The target is a DUF4279 domain-containing protein from Burkholderiaceae.

Target sequence: MTNHPLAYATFHVMGNAVVPMFWTEYFSLSPDTAIAKGEPFVTPSGRLAGPGRVGLWGSSSKRFIHSNDLTPHLRFLVQRLNLARVDLPQVVAEKEVKLRFFCYWNTRSGDRVTDIPQDIRTMMEALGGTIEIDEYRD

Starting minibinder sequence: MEIKVRRRPSKELMEKIIESLKERLVESGEIKSPDDVEDWEFSGPLSELNVFIKKGGAIHVRTFTDEEFEELIEEVQ

Co-folded model of the target and the binder:
Amino acid sequence: MTNHPLAYATFHVMGNAVVPMFWTEYFSLSPDTAIAKGEPFVTPSGRLAGPGRVGLWGSSSKRFIHSNDLTPHLRFLVQRLNLARVDLPQVVAEKEVKLRFFCYWNTRSGDRVTDIPQDIRTMMEALGGTIEIDEYRD
Amino acid sequence: MEIKVRRRPSKELMEKIIESLKERLVESGEIKSPDDVEDWEFSGPLSELNVFIKKGGAIHVRTFTDEEFEELIEEVQ
């Protein structure tokens, strides 16, 4: 029997003006997904696809955090990317991009409720970003 | 802050939607065989349905908007 994750999160920088190399250097971290608008890109499954409809720089918690709740995944990403850094709001505005936590959530039969910490909600609001949940069920 | 939740179809319904979509794509001539569909996901900046199609040794991405996806759901119910 293969265990499938019930929760994980991805941090996104997204928009038409995303230059993935800039964000790789800014975060000092290679992304899991890098899309420049109009260019081919590699899908999460390793396949070449494209052209990209909009730009995206994405870093996922999936391979690193094994919790079935979102809080550990989100905390990991906040810390790994140092999202509390003072200059991030200004860089986001200058580069004309949007930030997003994109959360995979399997509610099973509807008996699981997401756990998004308030401080992370507040941080994302201050950055002008969003938190989105992609909810699946069995 | 408002958290956007996209509630996706059940696994069983998604299987029916994807099979119906494969039939449509064959009928329109966009693909030659249902097996040309390699994978699908709700991903990317717009969280749209992306369907990955094998064409000539490369993967082509066919993207369905929320409106188009709703039509696919209605067709299998």

All structures and outcomes here are computed predictions, not experimental measurements.

What does p.Glu41Ser do to binding? The binder's Glu41, on its second strand, only grazes the target's Pro44. Predicted binding stays about the same, so the starting design stands. Serine finds no steady partner, which suggests that neither side chain contributes much in this pose.

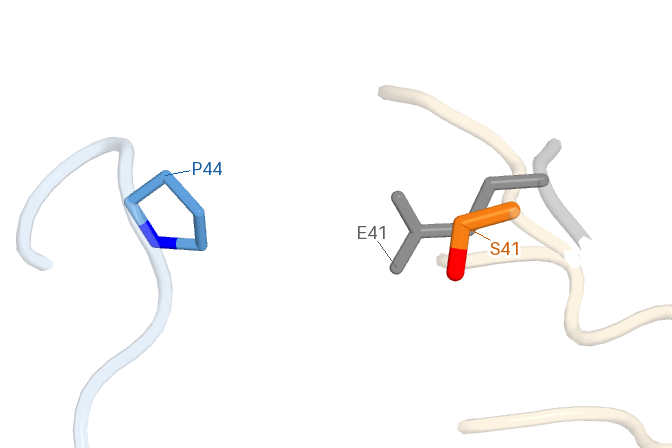
The p.Glu41Ser edit beside the target's Pro44, with the old side chain gray, the new one orange and the target blue. Here and below, any dashes link polar atoms that lie close in one sampled model; the text counts only contacts that most of the models share.

Can the p.Ser47Val variant out-bind the starting design? Ser47, on the binder's third strand, hydrogen-bonds to the target's Arg100 and rests against its Phe102. No, the prediction is a tie, and the edit is dropped. Valine keeps the packing but has no hydroxyl for the hydrogen bond, which appears dispensable.

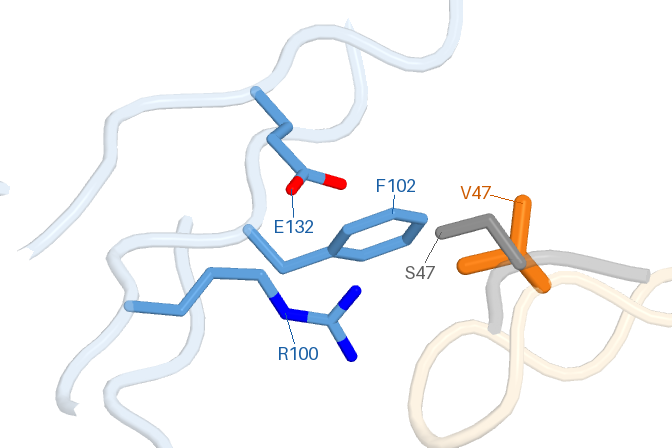
The p.Ser47Val edit with the target's Arg100, Phe102 and Glu132.

Would binding be better or worse after p.Arg7Ala, p.Glu38Pro and p.Gly44Phe? The binder's Arg7 (first strand) and Glu38 (second strand) form salt bridges with the target's Glu135 and Arg47, respectively, while its loop residue Gly44 makes a backbone hydrogen bond to the target's Arg100. Worse, by prediction. Phenylalanine reaches the target's Leu56 and Phe102, but those polar links disappear. Their loss may outweigh the new packing, though no single edit can be blamed.

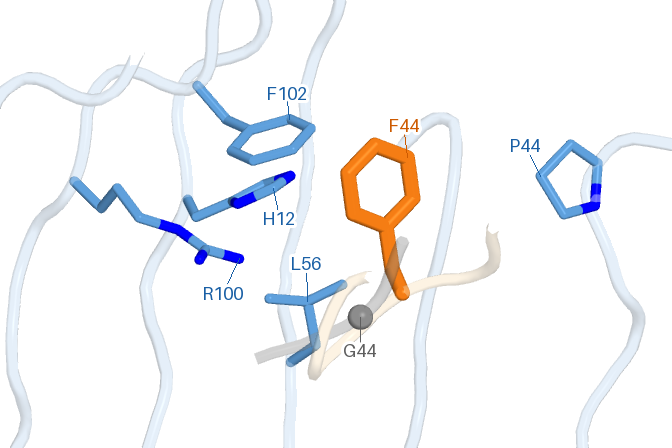
The p.Gly44Phe edit among the target's His12, Pro44, Leu56, Arg100 and Phe102.

Does p.Thr63Ser reduce computed affinity? Thr63, on the binder's fourth strand, leans on the target's Arg53. No, predicted affinity is essentially unchanged, and threonine stays. Serine, a methyl group smaller, hardly reaches the arginine, so that contact probably matters little.

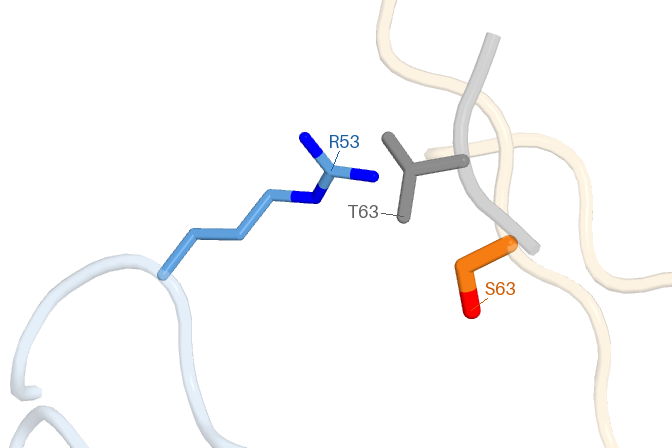
The p.Thr63Ser edit next to the target's Arg53.

Which is predicted to bind more strongly, the p.Lys4Arg variant or the best design so far? Lys4, on the binder's first strand, makes backbone hydrogen bonds with the target's Ile131 and Ile133 and lies against its Glu132. They look equivalent in the prediction, so lysine remains. Arginine preserves all these contacts, as one might expect when the strands pair through their backbones.

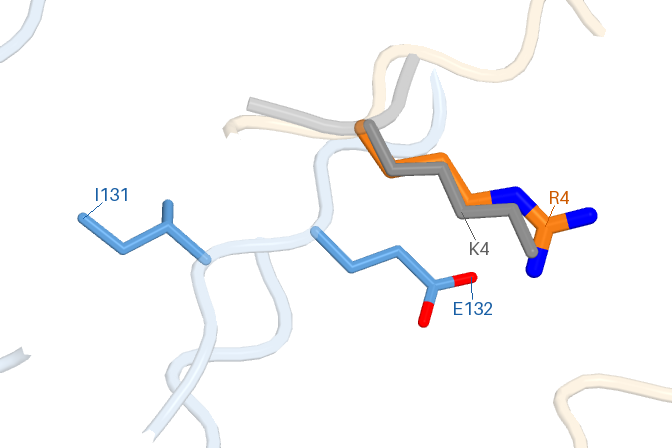
The p.Lys4Arg edit alongside the target's Ile131 and Glu132.

How does p.Phe42Lys affect binding? Phe42, on the binder's second strand, only brushes the target's Phe102, Asp134 and Tyr136. The edit impairs predicted binding. Lysine makes no lasting target contact, the binder shifts, and its Gly44 loses the hydrogen bond to the target's Arg100. The aromatic ring may help position this part of the binder despite touching the target so lightly.

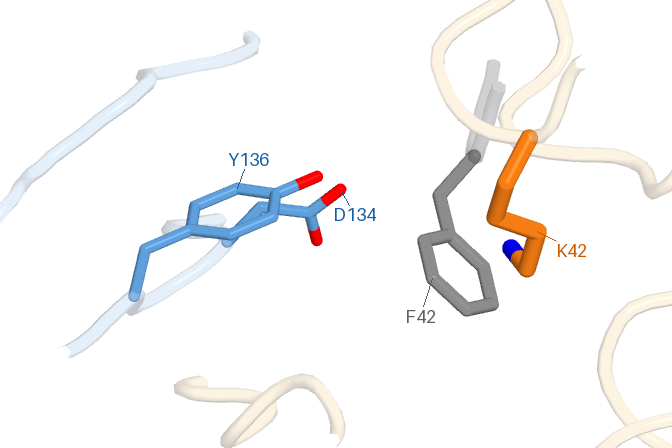
The p.Phe42Lys edit near the target's Asp134 and Tyr136.

Can a variant with p.Arg7Glu, p.Glu48Ile and p.Phe52Met out-bind the best design so far? The binder's Arg7 pairs with the target's Glu135. On the binder's third strand, Glu48 forms a salt bridge with the target's Arg53, and Phe52 meets the target's Thr43. No, it is predicted to tie and is set aside.

In a shifted pose, isoleucine has no steady partner and methionine lies against the target's Arg47. The new glutamate sits near the like charge of the target's Glu135 but forms a salt bridge with its Arg137, so gains and losses may cancel.

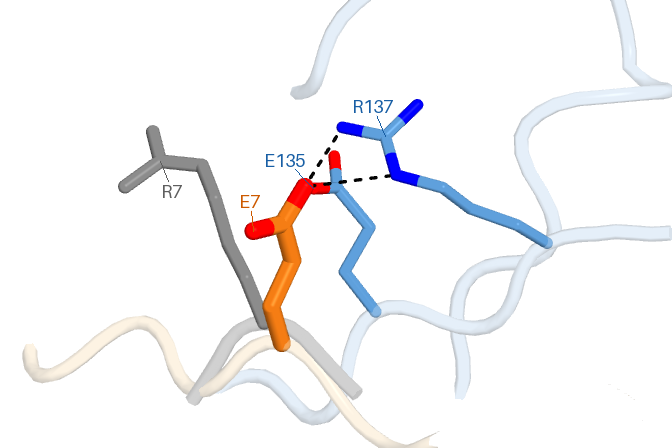
The p.Arg7Glu edit with the target's Glu135 and Arg137.

Would the binder hold better or worse with p.Ser47Arg, p.Glu48Trp and p.Thr63His? Of these strand residues, Ser47 contacts the target's Arg100 and Phe102, and the other two contact its Arg53. Worse, the prediction says. Arginine still touches the target's Phe102 and histidine its Arg53, but tryptophan settles on nothing. The pose moves, and the binder's Pro45 leaves the target's Val54 and Leu56. The combined bulk plausibly disturbs the fit.

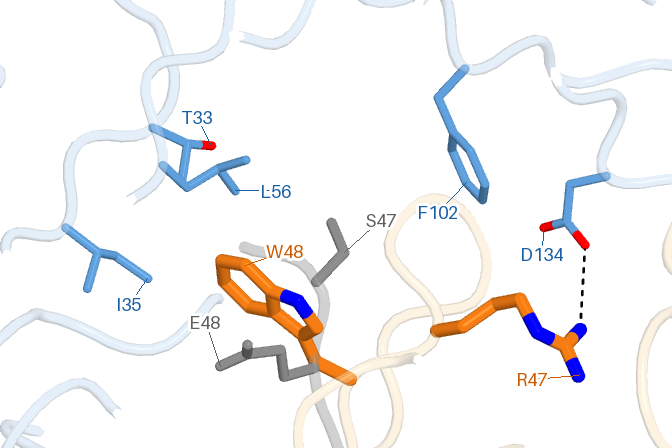
The p.Ser47Arg and p.Glu48Trp edits near the target's Thr33, Ile35, Leu56, Phe102 and Asp134, with the old binder laid onto the new pose.

Are p.Pro9Asp, p.Ser10Ile and p.Glu48Tyr expected to reduce affinity? The binder's loop residues Pro9 and Ser10 skim the target's tail around Arg137 and Asp138, while the binder's Glu48 pairs with the target's Arg53. Yes, predicted affinity falls sharply. The variant cannot be placed reliably on the target, so its contacts offer no explanation.

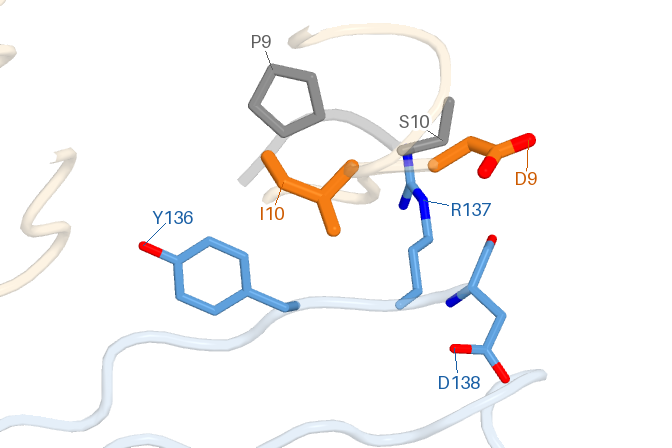
The p.Ser10Ile and p.Pro9Asp edits by the target's Tyr136, Arg137 and Asp138, with the variant laid onto the earlier design's pose.

How does p.Arg7Asn rank against the best design so far, which is still the starting one? The binder's Arg7 both packs against the target's Glu135 and pairs with its charge. The starting design is predicted to bind more strongly. Short, neutral asparagine scarcely reaches that glutamate. A salt bridge here seems useful: the earlier alanine variant also lacks one and falls behind, while the glutamate variant finds another and ties, though both carry other edits.

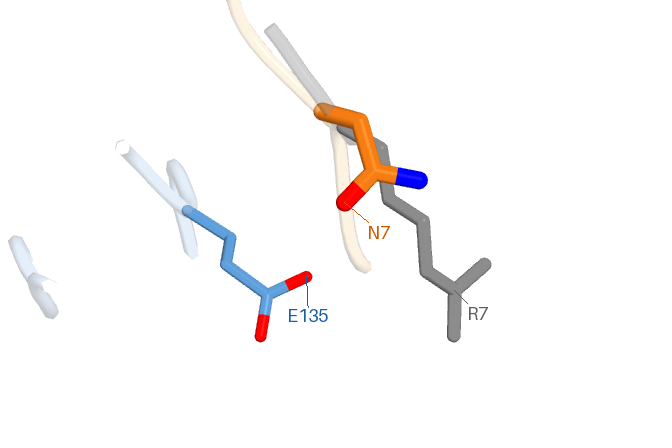
The p.Arg7Asn edit beside the target's Glu135.

What happens to binding with p.Ile3Phe? Ile3, just before the binder's first strand, nestles among the target's Ile116, Arg121, Ile131 and Ile133. Modelled binding weakens. Phenylalanine keeps the other contacts but loses the target's Ile133. This largely hydrophobic patch probably fits a branched aliphatic side chain better than a broad, flat ring.

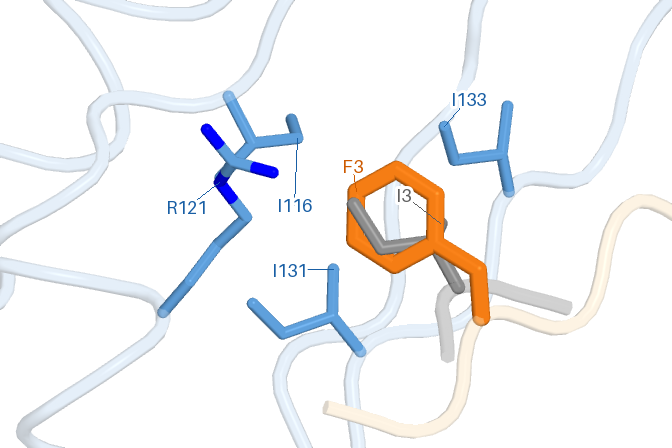
The p.Ile3Phe edit among the target's Ile116, Arg121, Ile131 and Ile133.

Can p.Leu46Ala beat the best design so far? Leu46, in the loop between the binder's second and third strands, has only glancing contact with the target's Arg53. No, predicted binding is level, and leucine is retained. Alanine has no stable target contact, but there is apparently little to lose in this pose.

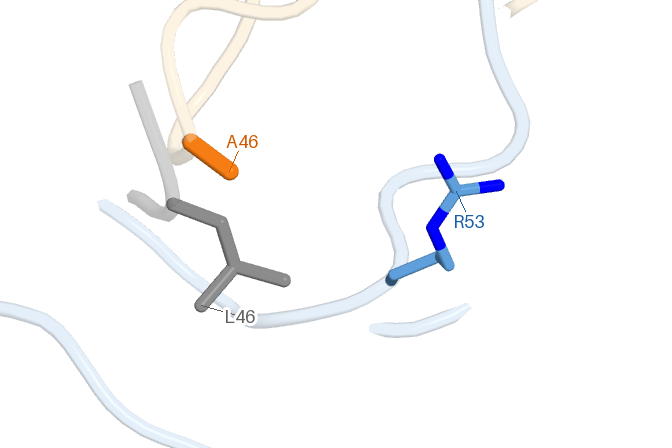
The p.Leu46Ala edit near the target's Arg53.

Is the binder predicted to hold better or worse after p.Lys4Tyr? The binder's Lys4 pairs through its backbone with the target's Ile131 and Ile133 and touches its Glu132. Neither: binding is expected to be similar, and the edit is not kept. Tyrosine makes the same contacts as lysine and arginine, reinforcing the idea that the backbone does the work here.

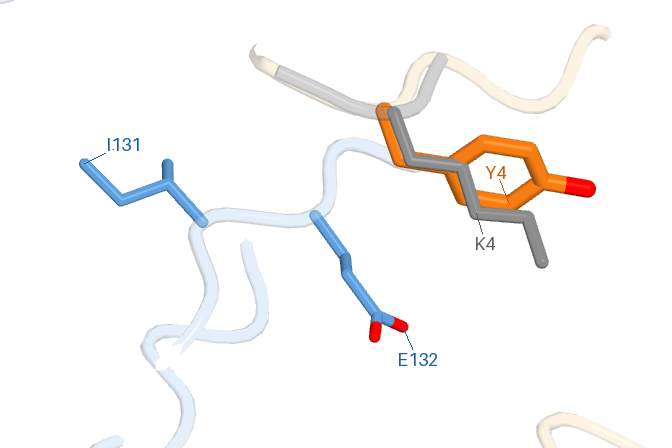
The p.Lys4Tyr edit alongside the target's Ile131 and Glu132.

Do p.Arg8Glu, p.Lys11Asp and p.Glu38Asn reduce predicted affinity? The binder's loop residue Arg8 forms a salt bridge with the target's Asp134, packs against its Tyr136 and bonds to the backbone of its Glu135. Lys11, in the binder's first helix, grazes the target's Arg137, and the binder's Glu38 pairs with the target's Arg47. Yes, computed affinity drops a long way.

The pose shifts and both salt bridges vanish. Glutamate keeps the backbone bond and the tyrosine contact, while the other new residues have no steady partners. Extra negative charge near the target's acidic final stretch is a plausible cause, though the edits cannot be separated.

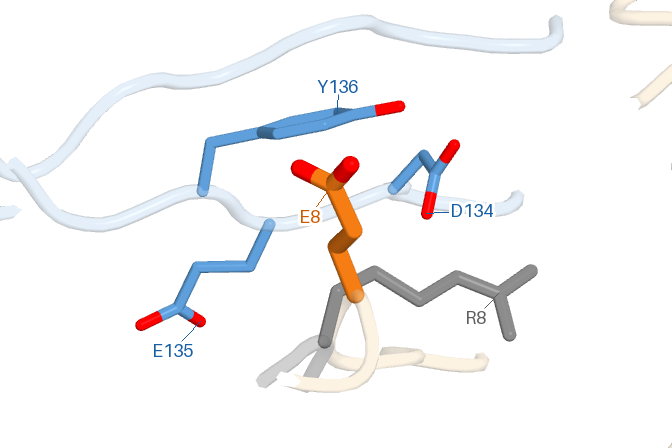
The p.Arg8Glu edit with the target's Asp134, Glu135 and Tyr136.

Which is expected to hold the target more tightly, the p.Pro45Tyr variant or the best design so far? The binder's loop residue Pro45 sits against the target's Val54 and Leu56, with a backbone hydrogen bond to its Arg100. The variant is predicted to be stronger and becomes the best design so far.

Tyrosine keeps the links to the target's Leu56 and Arg100 and trades its Val54 for Thr33, Pro44 and Phe102. Nearby, the binder's Glu41 gains a hydrogen bond to the target's Thr43. The longer side chain likely helps by covering surface that proline cannot reach.

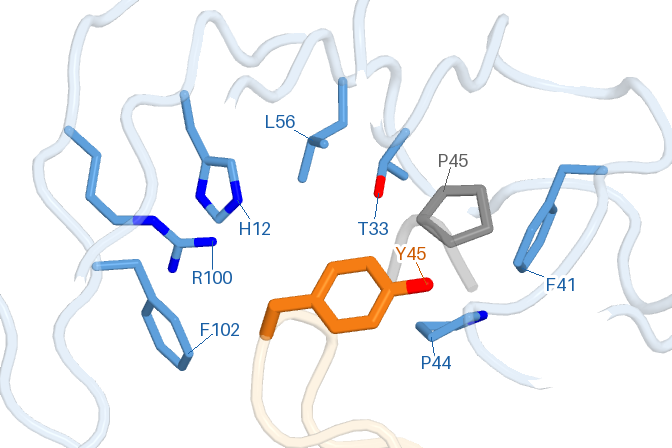
The p.Pro45Tyr edit among the target's Thr33, Pro44, Leu56, Arg100 and Phe102, with the old binder laid onto the new pose.

What do p.Arg6Lys, p.Asp39Pro and p.Phe42Glu do to this new design? Arg6, on the binder's first strand, pairs through its backbone with the target's Ile133 and Glu135. On the second strand, Asp39 forms a salt bridge with the target's Arg47, and Phe42 brushes the target's Tyr136. Together the edits severely impair predicted binding and are discarded.

Lysine keeps the backbone bonds, proline loses the salt bridge, and glutamate pairs with the target's Lys62 in a shifted pose. Proline may distort the strand, and replacing the binder's Phe42 with a charged residue may again be costly.

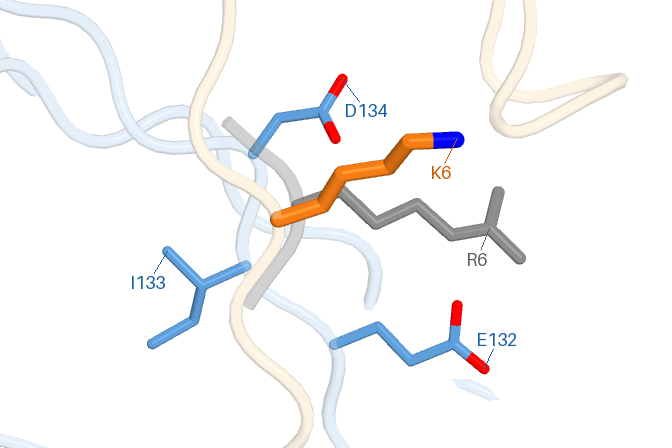
The p.Arg6Lys edit beside the target's Glu132, Ile133 and Asp134.

Would binding be better or worse after p.Asp39Ala, p.Tyr45Glu and p.Phe52Trp? The binder's Asp39 and Phe52 both now contact the target's Arg47, while the binder's Tyr45 covers the target's Thr33, Pro44, Leu56 and Phe102. Better, according to the prediction, and all three edits carry forward.

Glutamate hydrogen-bonds to the target's His12 and Thr33 while preserving contacts with its Leu56, Phe102 and Arg100. Tryptophan spans the target's Thr43 and Arg47 and hydrogen-bonds to the backbone of its Leu48. Alanine rests against the target's Arg47, which loses its salt bridges to binder positions 38 and 39. The new hydrogen bonds and packing probably outweigh that loss, but the credit belongs to the set.

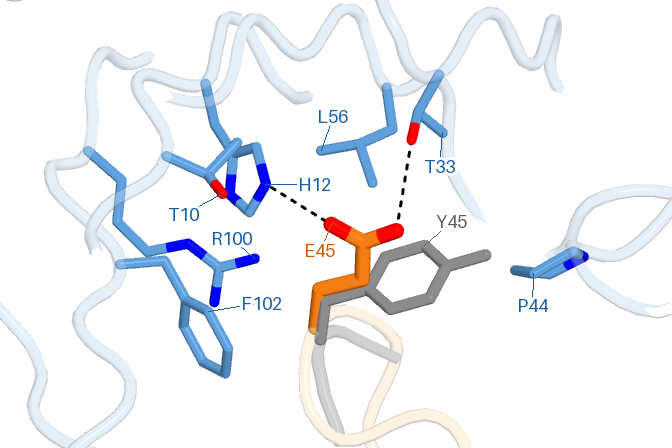
The p.Tyr45Glu edit among the target's His12, Thr33, Leu56, Arg100 and Phe102.

Do p.Arg7Asn, p.Arg8Lys and p.Pro9Ser reduce modelled affinity? The binder's Arg7 and Arg8 form salt bridges with the target's Glu135 and Asp134, respectively, and its Pro9 lightly touches the target's Tyr136. Yes, predicted affinity declines, and the edits are left behind. Serine has no steady contact and both bridges go, although lysine keeps the packing and backbone bond. The lost bridges are the likely cost, in line with p.Arg7Asn alone.

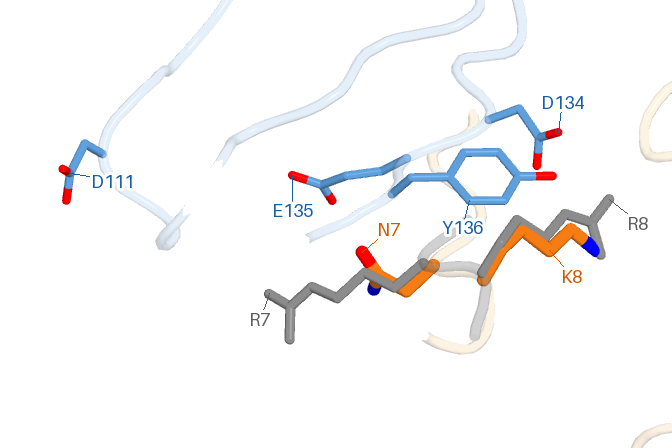
The p.Arg8Lys and p.Arg7Asn edits with the target's Asp111, Asp134, Glu135 and Tyr136.

The best design overall differs from the start by p.Asp39Ala, p.Pro45Glu and p.Phe52Trp. It is predicted to bind far better than the starting design, with a confidently modelled interface.

Final sequence: MEIKVRRRPSKELMEKIIESLKERLVESGEIKSPDDVEAWEFSGELSELNVWIKKGGAIHVRTFTDEEFEELIEEVQ

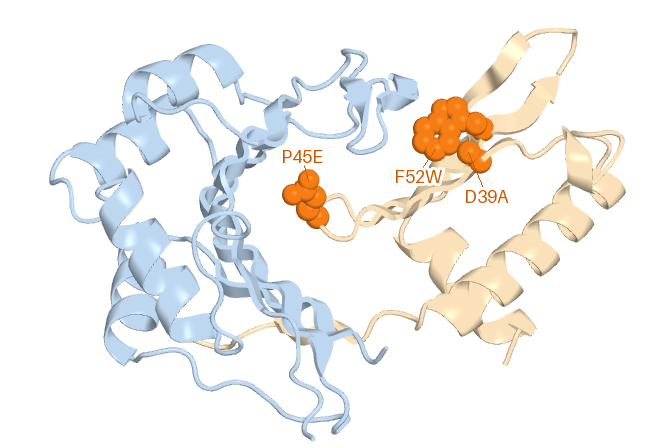
The whole final complex, with the target pale blue, the binder pale orange and the side chains that differ from the start as orange spheres.

So what does this target want from a binder? The predictions favor backbone pairing between binder positions 4, 6 and 8 and the target's strand from Ile131 to Glu135, with some freedom in the side chain at position 4. At one end, the binder's Met1 and branched Ile3 cover a largely hydrophobic patch. At the other, its Arg7 and Arg8 match the target's acidic Glu135 and Asp134.

At binder position 45, they favor a side chain long enough to reach the target's Thr33 as well as its Leu56 and Phe102. The best combination puts a hydrogen-bonding glutamate there, with tryptophan at 52 and a small alanine at 39 against the target's Arg47.

In the binder, the predictions argue against phenylalanine at 3, a short neutral residue at 7 and a charge in place of Phe42. More tentatively, since these edits come in groups, they also disfavor acidic residues across positions 8 to 11, prolines in the second strand, and combined bulk at 47, 48 and 63.